# Fitting a minibinder to a UrcA family protein

A tryptophan sits in a loop of our target, a UrcA family protein from Alphaproteobacteria, offering its broad ring to a binder. The same site holds several acidic side chains, an arginine and a methionine–alanine patch. Our binder is a helical protein of 77 residues.

Target sequence: MSRLKLAGWLVLLPMAAAAQDTVPYGSRAGMQVSVVARSGIDTADAVVRVVHTRADARSYCVHYVLDPSDRCVEDTMADLAGQLRDRIDGNCETGVFTDLWGTRMQFLGRMAQPTELGADWDLRVIEDTDAGPLDGSMASGYGVALDQFRALCPARLN

Starting binder: MSNYDKAYEELKEKAKDNPILQEALKYLEELKKVNEGKSAEIVEKRVKRFIRNMGRPNKLPDKEALEILEEAKAAER

In silico complex, binder last:
């Protein structure tokens, strides 16, 4: 004869999330900011709040500059001070978003044909008057823009 | 040949033995492809965006290359 009193401990383990811990601001290794908050992901009011940390600067120094010194970290922190926004934000319904530099971008879905450099997604700079898609190159910032959009609107990239 | 093209070819020759200029040349080659026929204003916006993507903000892998390009663009005005 046993009675089990069920203490209703619903432990909602956080998923080992696909959510990014960092978001790139540029195309080189370690050109990244750390995510500190998210709201409205996959909605018309998506926001990812970020900070450029000393650890981010060290990642850039170690992996791209190949100089792990504190001097490189300090120079990198000083170079970026006041340059980046503290967030990316956008409307996942329209695909319009504002990147870490304040550039207005638009995600327009999957390309009918990849670009010559293999871009599968139509990402454009709205303020650029000849508004063609980013071509996939590092210099265009295609991968950077795609990763920032993925942080806001991951469901659009399924 | 435009002043941009002349500056680009001059930089290409200078870059043969200079790794810093070789990195800057990669930026300019991508910019040349994207910017053929574009106004100076559009090129400037694209140059700034490409530099930020490829290097440190407000610093360039090779400022000499960009100064040459800016001087060539100014001479065409």

Every structure and outcome here is computed rather than measured, with binding judged from models of the complex.

The binder's third helix makes most of the initial contacts: R46 and R49 pair with target D128, R52 lies against target W101, and F50 and M54 meet target A139. We make each new design from the best so far, called the working design.

## K26R + V34L + R49K

Binder R49 rests on target V125 and forms a salt bridge with D128, while binder K26 and V34 have no steady contacts. Do these substitutions weaken the interaction?

No, the predicted interaction is essentially unaffected, and we keep the starting design. The binder shifts, and K49 holds V125 but loses D128, suggesting that this particular bridge is dispensable.

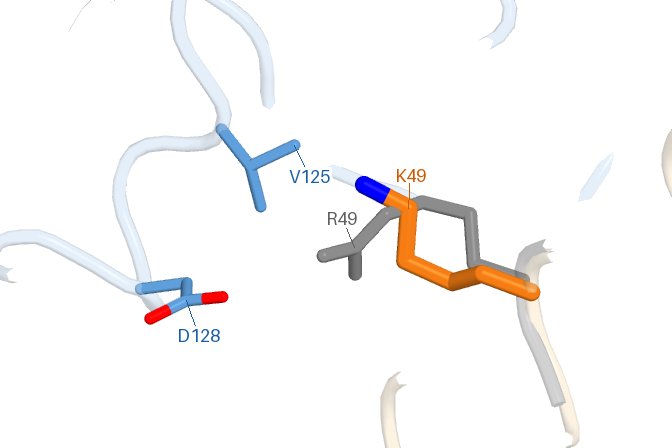
R49K near target V125 and D128, with the old side chain gray, the new one orange and target residues blue. The close-ups each come from a single predicted structure, whose polar contacts are dashed; the description keeps to bonds found in a majority of the models.

## N53R

Binder N53 hydrogen-bonds with target S27 and the backbone of A139 and S140, and touches G141. How does an arginine here fare?

It is predicted to fare worse, and we drop it. The binder can no longer be placed reliably, perhaps because a long, charged side chain fits poorly so close to the target's backbone.

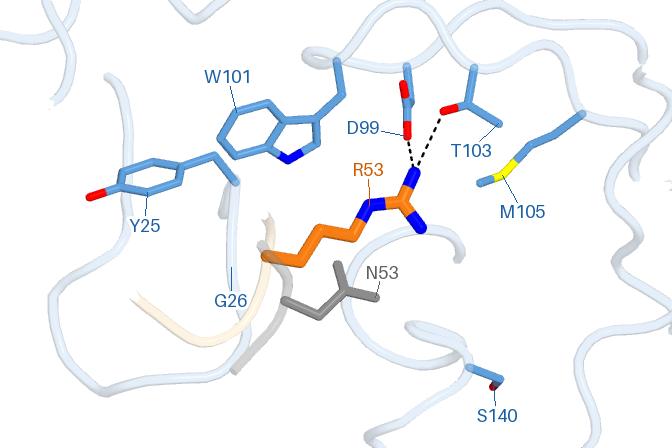
N53R amid target Y25, G26, D99, W101 and S140.

## A24D + V34K + R56K

Binder R56 pairs with target D79; binder A24 and V34 make no lasting contact. Would this trio be expected to raise or lower binding?

Raise it, most likely, and this becomes the working design. D24 gains a salt bridge with target R28, K34 finds no partner, and K56 only grazes Y60 and D79. The binder shifts, rearranging N53's hydrogen bonds. The new charge pair is a plausible cause, though no design isolates it.

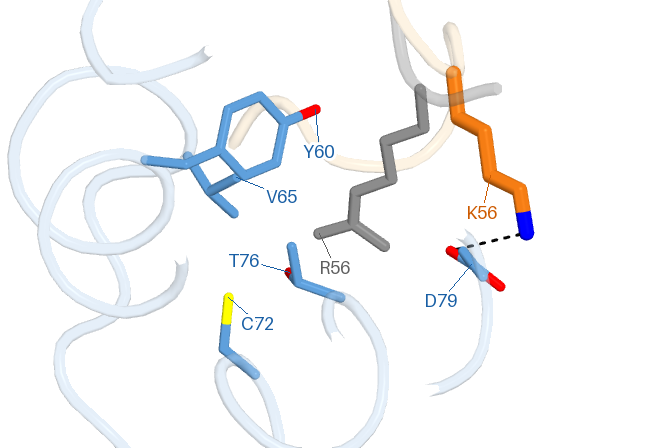
R56K near target Y60, V65 and D79.

## R49L + L66M + L69F

Binder R49 still meets target V125 and D128. Binder L66 brushes the target's own L66, and binder L69 has no steady partner. Can you tell whether these substitutions improve affinity?

No, predicted affinity drops sharply, and we discard them. No dependable complex emerges. Removing a positive charge beside acidic residues may contribute, but the other two changes could too.

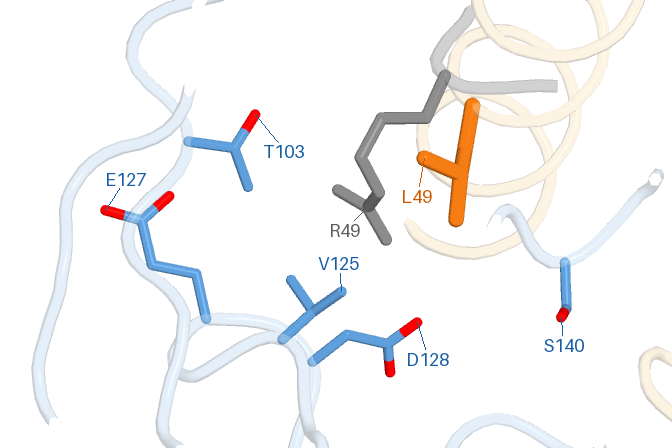
R49L near target V125, E127, D128 and S140.

## R46S + N53D + P61Y

Binder R46 bridges to target D128 and D130, binder N53 bonds with S27, M138 and A139, and binder P61 leans on V65 and L66. Does replacing all three compromise binding?

Yes, modelled binding is badly compromised, so the working design stays. The binder's position becomes uncertain. Losing a positive charge and adding a negative one probably suits this acidic surface poorly, though we cannot apportion blame.

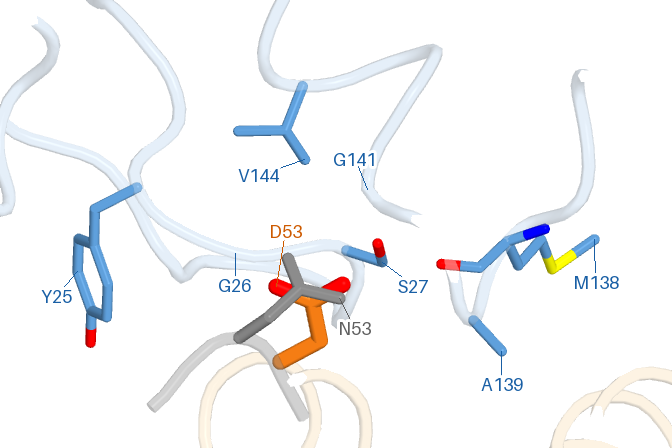
N53D among target G26, S27, M138, A139 and G141.

## K38W + R49F + L69H

Binder K38 pairs with target D130, and binder R49 with D128 beside V125; L69 remains without a partner. Does this set weaken the interaction?

Yes, it greatly weakens the predicted interaction and is set aside. The model offers no trustworthy arrangement to inspect. Aromatic rings cannot supply the two lost positive charges, which may be the reason.

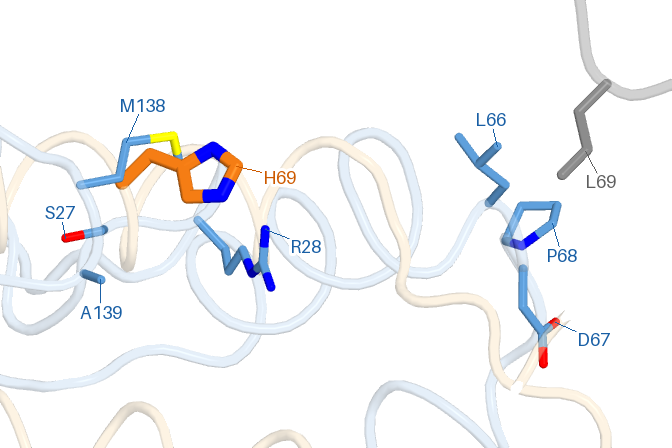
L69H, with the variant laid onto the earlier design's pose, near target S27, R28, L66 and M138.

## Y27M + R52K + L60I

Binder Y27, R52 and L60 lie against target A139, W101 and Y64, respectively. How does this variant compare with the working design?

It fares about equally in the prediction and is not carried forward. M27 keeps A139 and K52 keeps W101, while I60 loses Y64. Elsewhere, binder K34 gains target D135, and binder N53 and M54 lose contacts with A139. Lysine, also long and positive, seems able to cover the tryptophan ring.

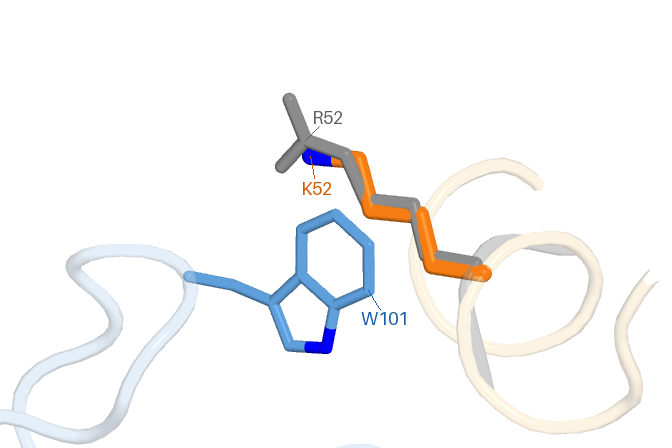
R52K beside target W101.

## R49Y

Now binder R49, with its contacts to target V125 and D128, changes alone. Should we expect binding to rise or fall?

Fall, most likely, so arginine stays. Y49 merely skims target D99, S140 and G141, and binder K38's bridge to D130 disappears. Alongside the lysine, leucine and phenylalanine designs, this suggests that position 49 prefers a flexible, positive side chain.

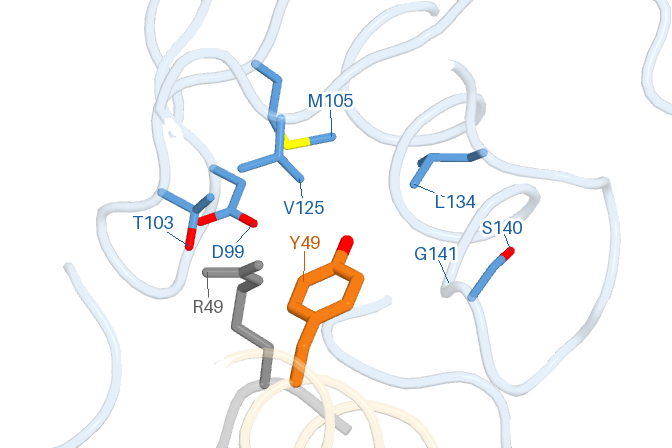
R49Y near target D99, V125, S140 and G141.

## N53V + K56R + P61L

Binder N53 hydrogen-bonds with target S27, M138 and A139, binder K56 grazes Y60 and D79, and binder P61 contacts V65 and L66. Do these substitutions improve affinity?

Yes, predicted affinity improves, giving a new working design. V53 retains the backbone bond to S27 and nestles against G141, R56 rests on D79 and L80, and L61 brushes R28. As the binder shifts, its R49 trades D128 for D99 and the backbone of S140, K34 gains D135, and K38 loses D130. Compact, uncharged valine may suit the close quarters, but the credit belongs to the set.

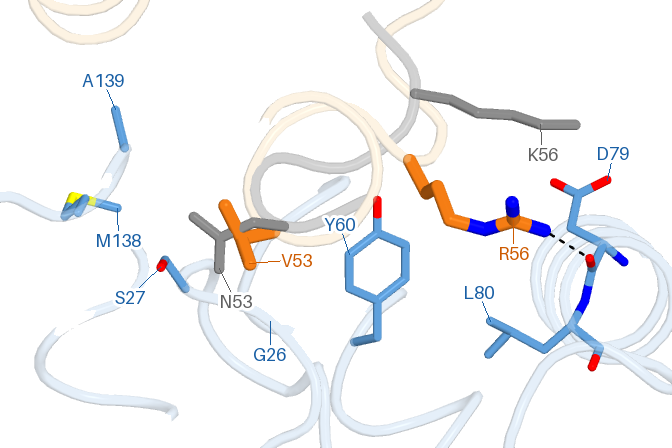
N53V and K56R near target S27, Y60, D79, L80 and A139.

## E64A

Binder E64, in the fourth helix, has no steady contact with the target. Does alanine here compromise binding?

It doesn't; it strengthens predicted binding, and we carry it forward. A64 has no steady contact either, so contacts do not explain the gain. Alanine's preference for helices, or one less negative charge, might help.

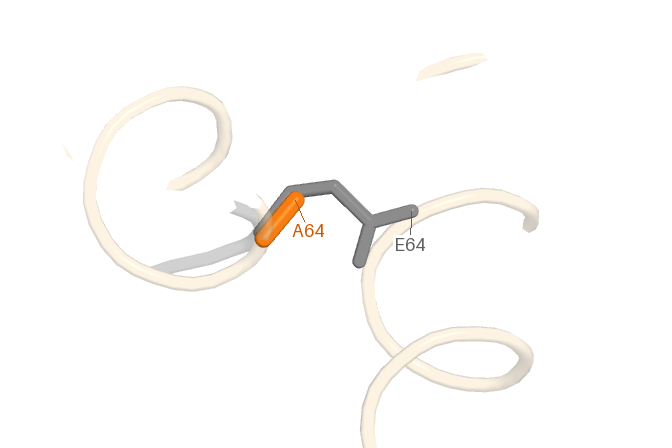
E64A, with no target residue close enough to be drawn.

## M54Q

Binder M54 fits against target R28, M138 and A139, and its backbone hydrogen-bonds to R28. Does glutamine weaken the interaction?

Yes, the modelled interaction weakens greatly, and methionine stays. Q54 adds hydrogen bonds to R28 and the backbone of M138 but loses the packing. Binder V53 and P57 also lose target A139 and V65. Polar bonds apparently cannot replace a snug nonpolar fit here.

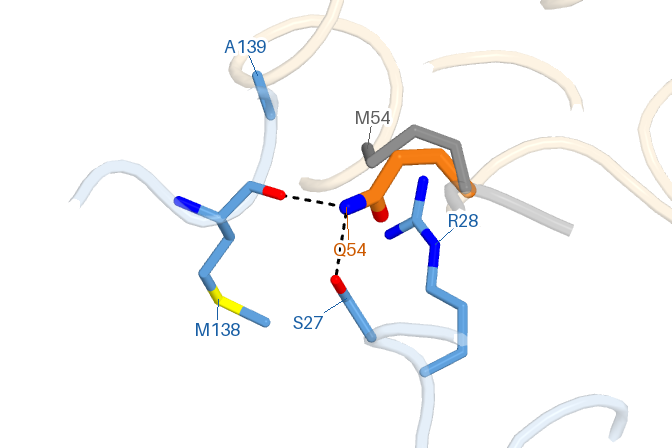
M54Q among target S27, R28, M138 and A139.

## K45P

Binder K45, in the third helix, forms a salt bridge with target E127. How does proline fare in its place?

Worse, by prediction, and we leave it behind. P45 makes no steady contact, and binder K34 loses D135. Proline removes the charge and lacks a backbone hydrogen-bond donor, so it may also disturb the main binding helix.

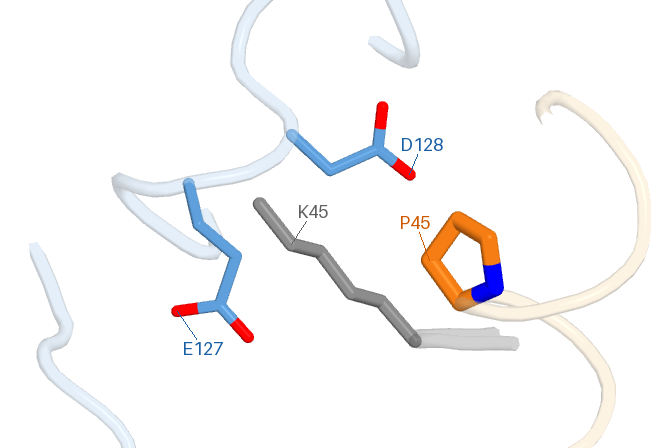
K45P near target E127 and D128.

## N3D + Y27D + M54Q

Binder Y27 and M54 both cover target M138 and A139, with M54 also meeting R28; binder N3 has no partner. Would this combination raise or lower expected binding?

Lower it, and by a wide margin, so we do not adopt it. D27 and Q54 touch only A139, and D3 has no contact. M54Q was very costly alone and is the likeliest cause.

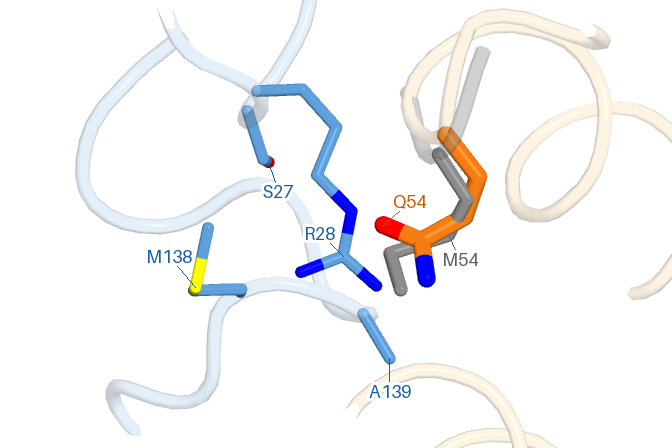
M54Q in this combination, near target S27, R28, M138 and A139.

## I20V + Y27D + P57A

Binder I20 skims target R28 and Y64, binder Y27 covers M138 and A139, and binder P57 rests on Y60 and V65. Does this trio improve affinity?

No, predicted affinity is steady, and the working design stands. V20 still skims R28 and D27 keeps A139. A57 touches Y60 and hydrogen-bonds to it through its backbone, while binder R56 gains M31. These positions seem tolerant, although gains could be masking losses.

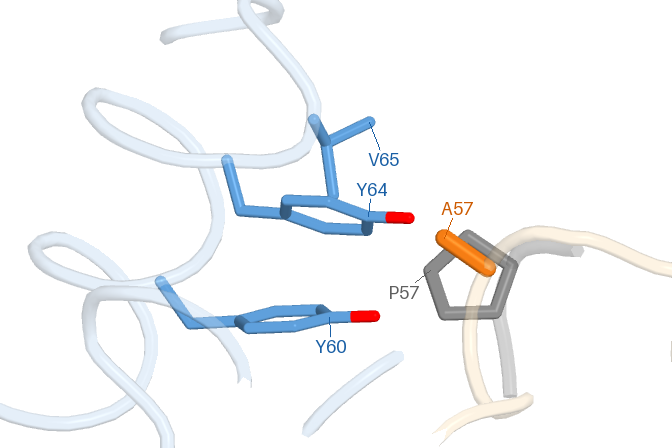
P57A near target Y60, Y64 and V65.

## M54A

Return to binder M54, seated against target R28, M138 and A139. Does shortening it to alanine compromise binding?

Yes, computed binding suffers heavily, and again we keep methionine. Of this residue's contacts, only the backbone bond to R28 survives, and binder V53 loses A139. With glutamine too polar and alanine too small, the patch appears to need nonpolar bulk.

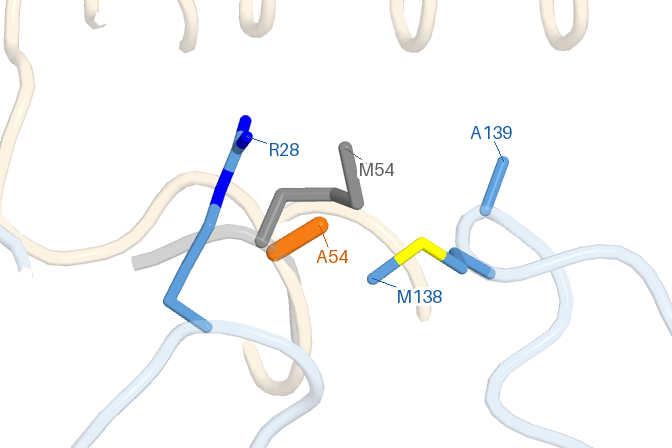
M54A near target R28, M138 and A139.

## D24Y

Binder D24 forms a salt bridge with target R28. Does tyrosine weaken the interaction?

Yes, the predicted interaction weakens, so aspartate remains. Y24 lies against R28 and hydrogen-bonds to Y64, and binder E23 takes up a bridge to R28. However, binder M54 and P57 lose their packing with R28 and V65. The ring may unsettle its neighbours while giving up a useful charge.

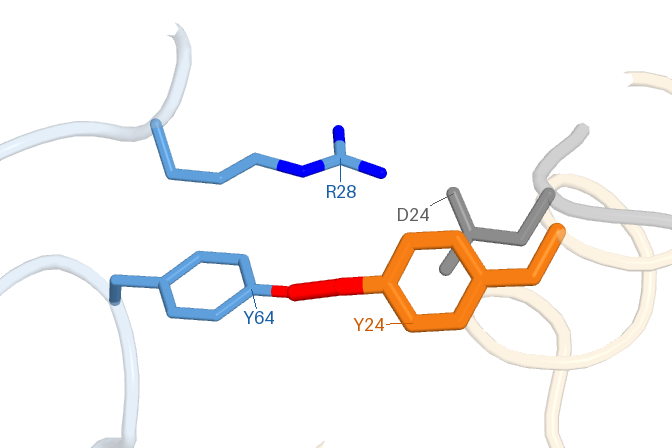
D24Y beside target R28 and Y64.

## What this target wants

The best design carries A24D + V34K + N53V + P61L + E64A, with position 56 back to arginine. It is predicted to bind far better than the start, with a confidently modelled interface.

Final binder: MSNYDKAYEELKEKAKDNPILQEDLKYLEELKKKNEGKSAEIVEKRVKRFIRVMGRPNKLLDKAALEILEEAKAAER

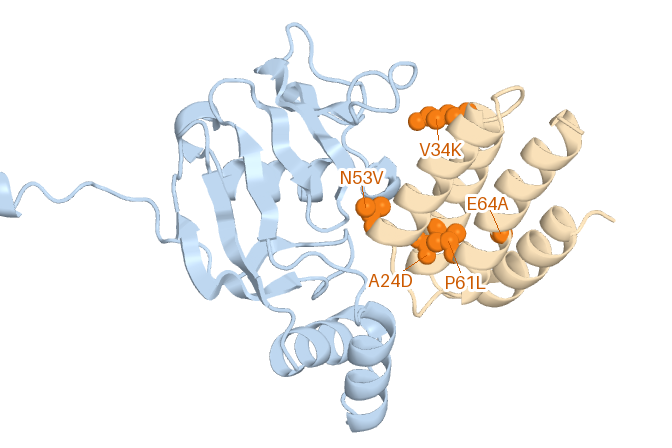
The whole final complex, with the target pale blue, the binder pale orange and side chains that differ from the start as orange spheres.

The predictions favor a nonpolar centre. Binder M54 fills the patch at target R28, M138 and A139, flanked by Y27, F50 and a compact, uncharged V53 whose backbone bonds to target S27. Binder P57 adds contact with target Y60 and V65.

Around that centre, they favor complementary charges: binder D24 for target R28, and binder K34, K45, R46 and R49 for target D135, E127, D128 and D99, respectively. A long, positive side chain at binder position 52 covers target W101, and binder R56 lies against target D79. Alanine is preferred to glutamate at binder position 64, despite making no contact.

The predictions argue against shrinking M54 or making it polar, placing a charge at 53, removing the positive charge at 49, putting proline at 45 or swapping D24 for tyrosine.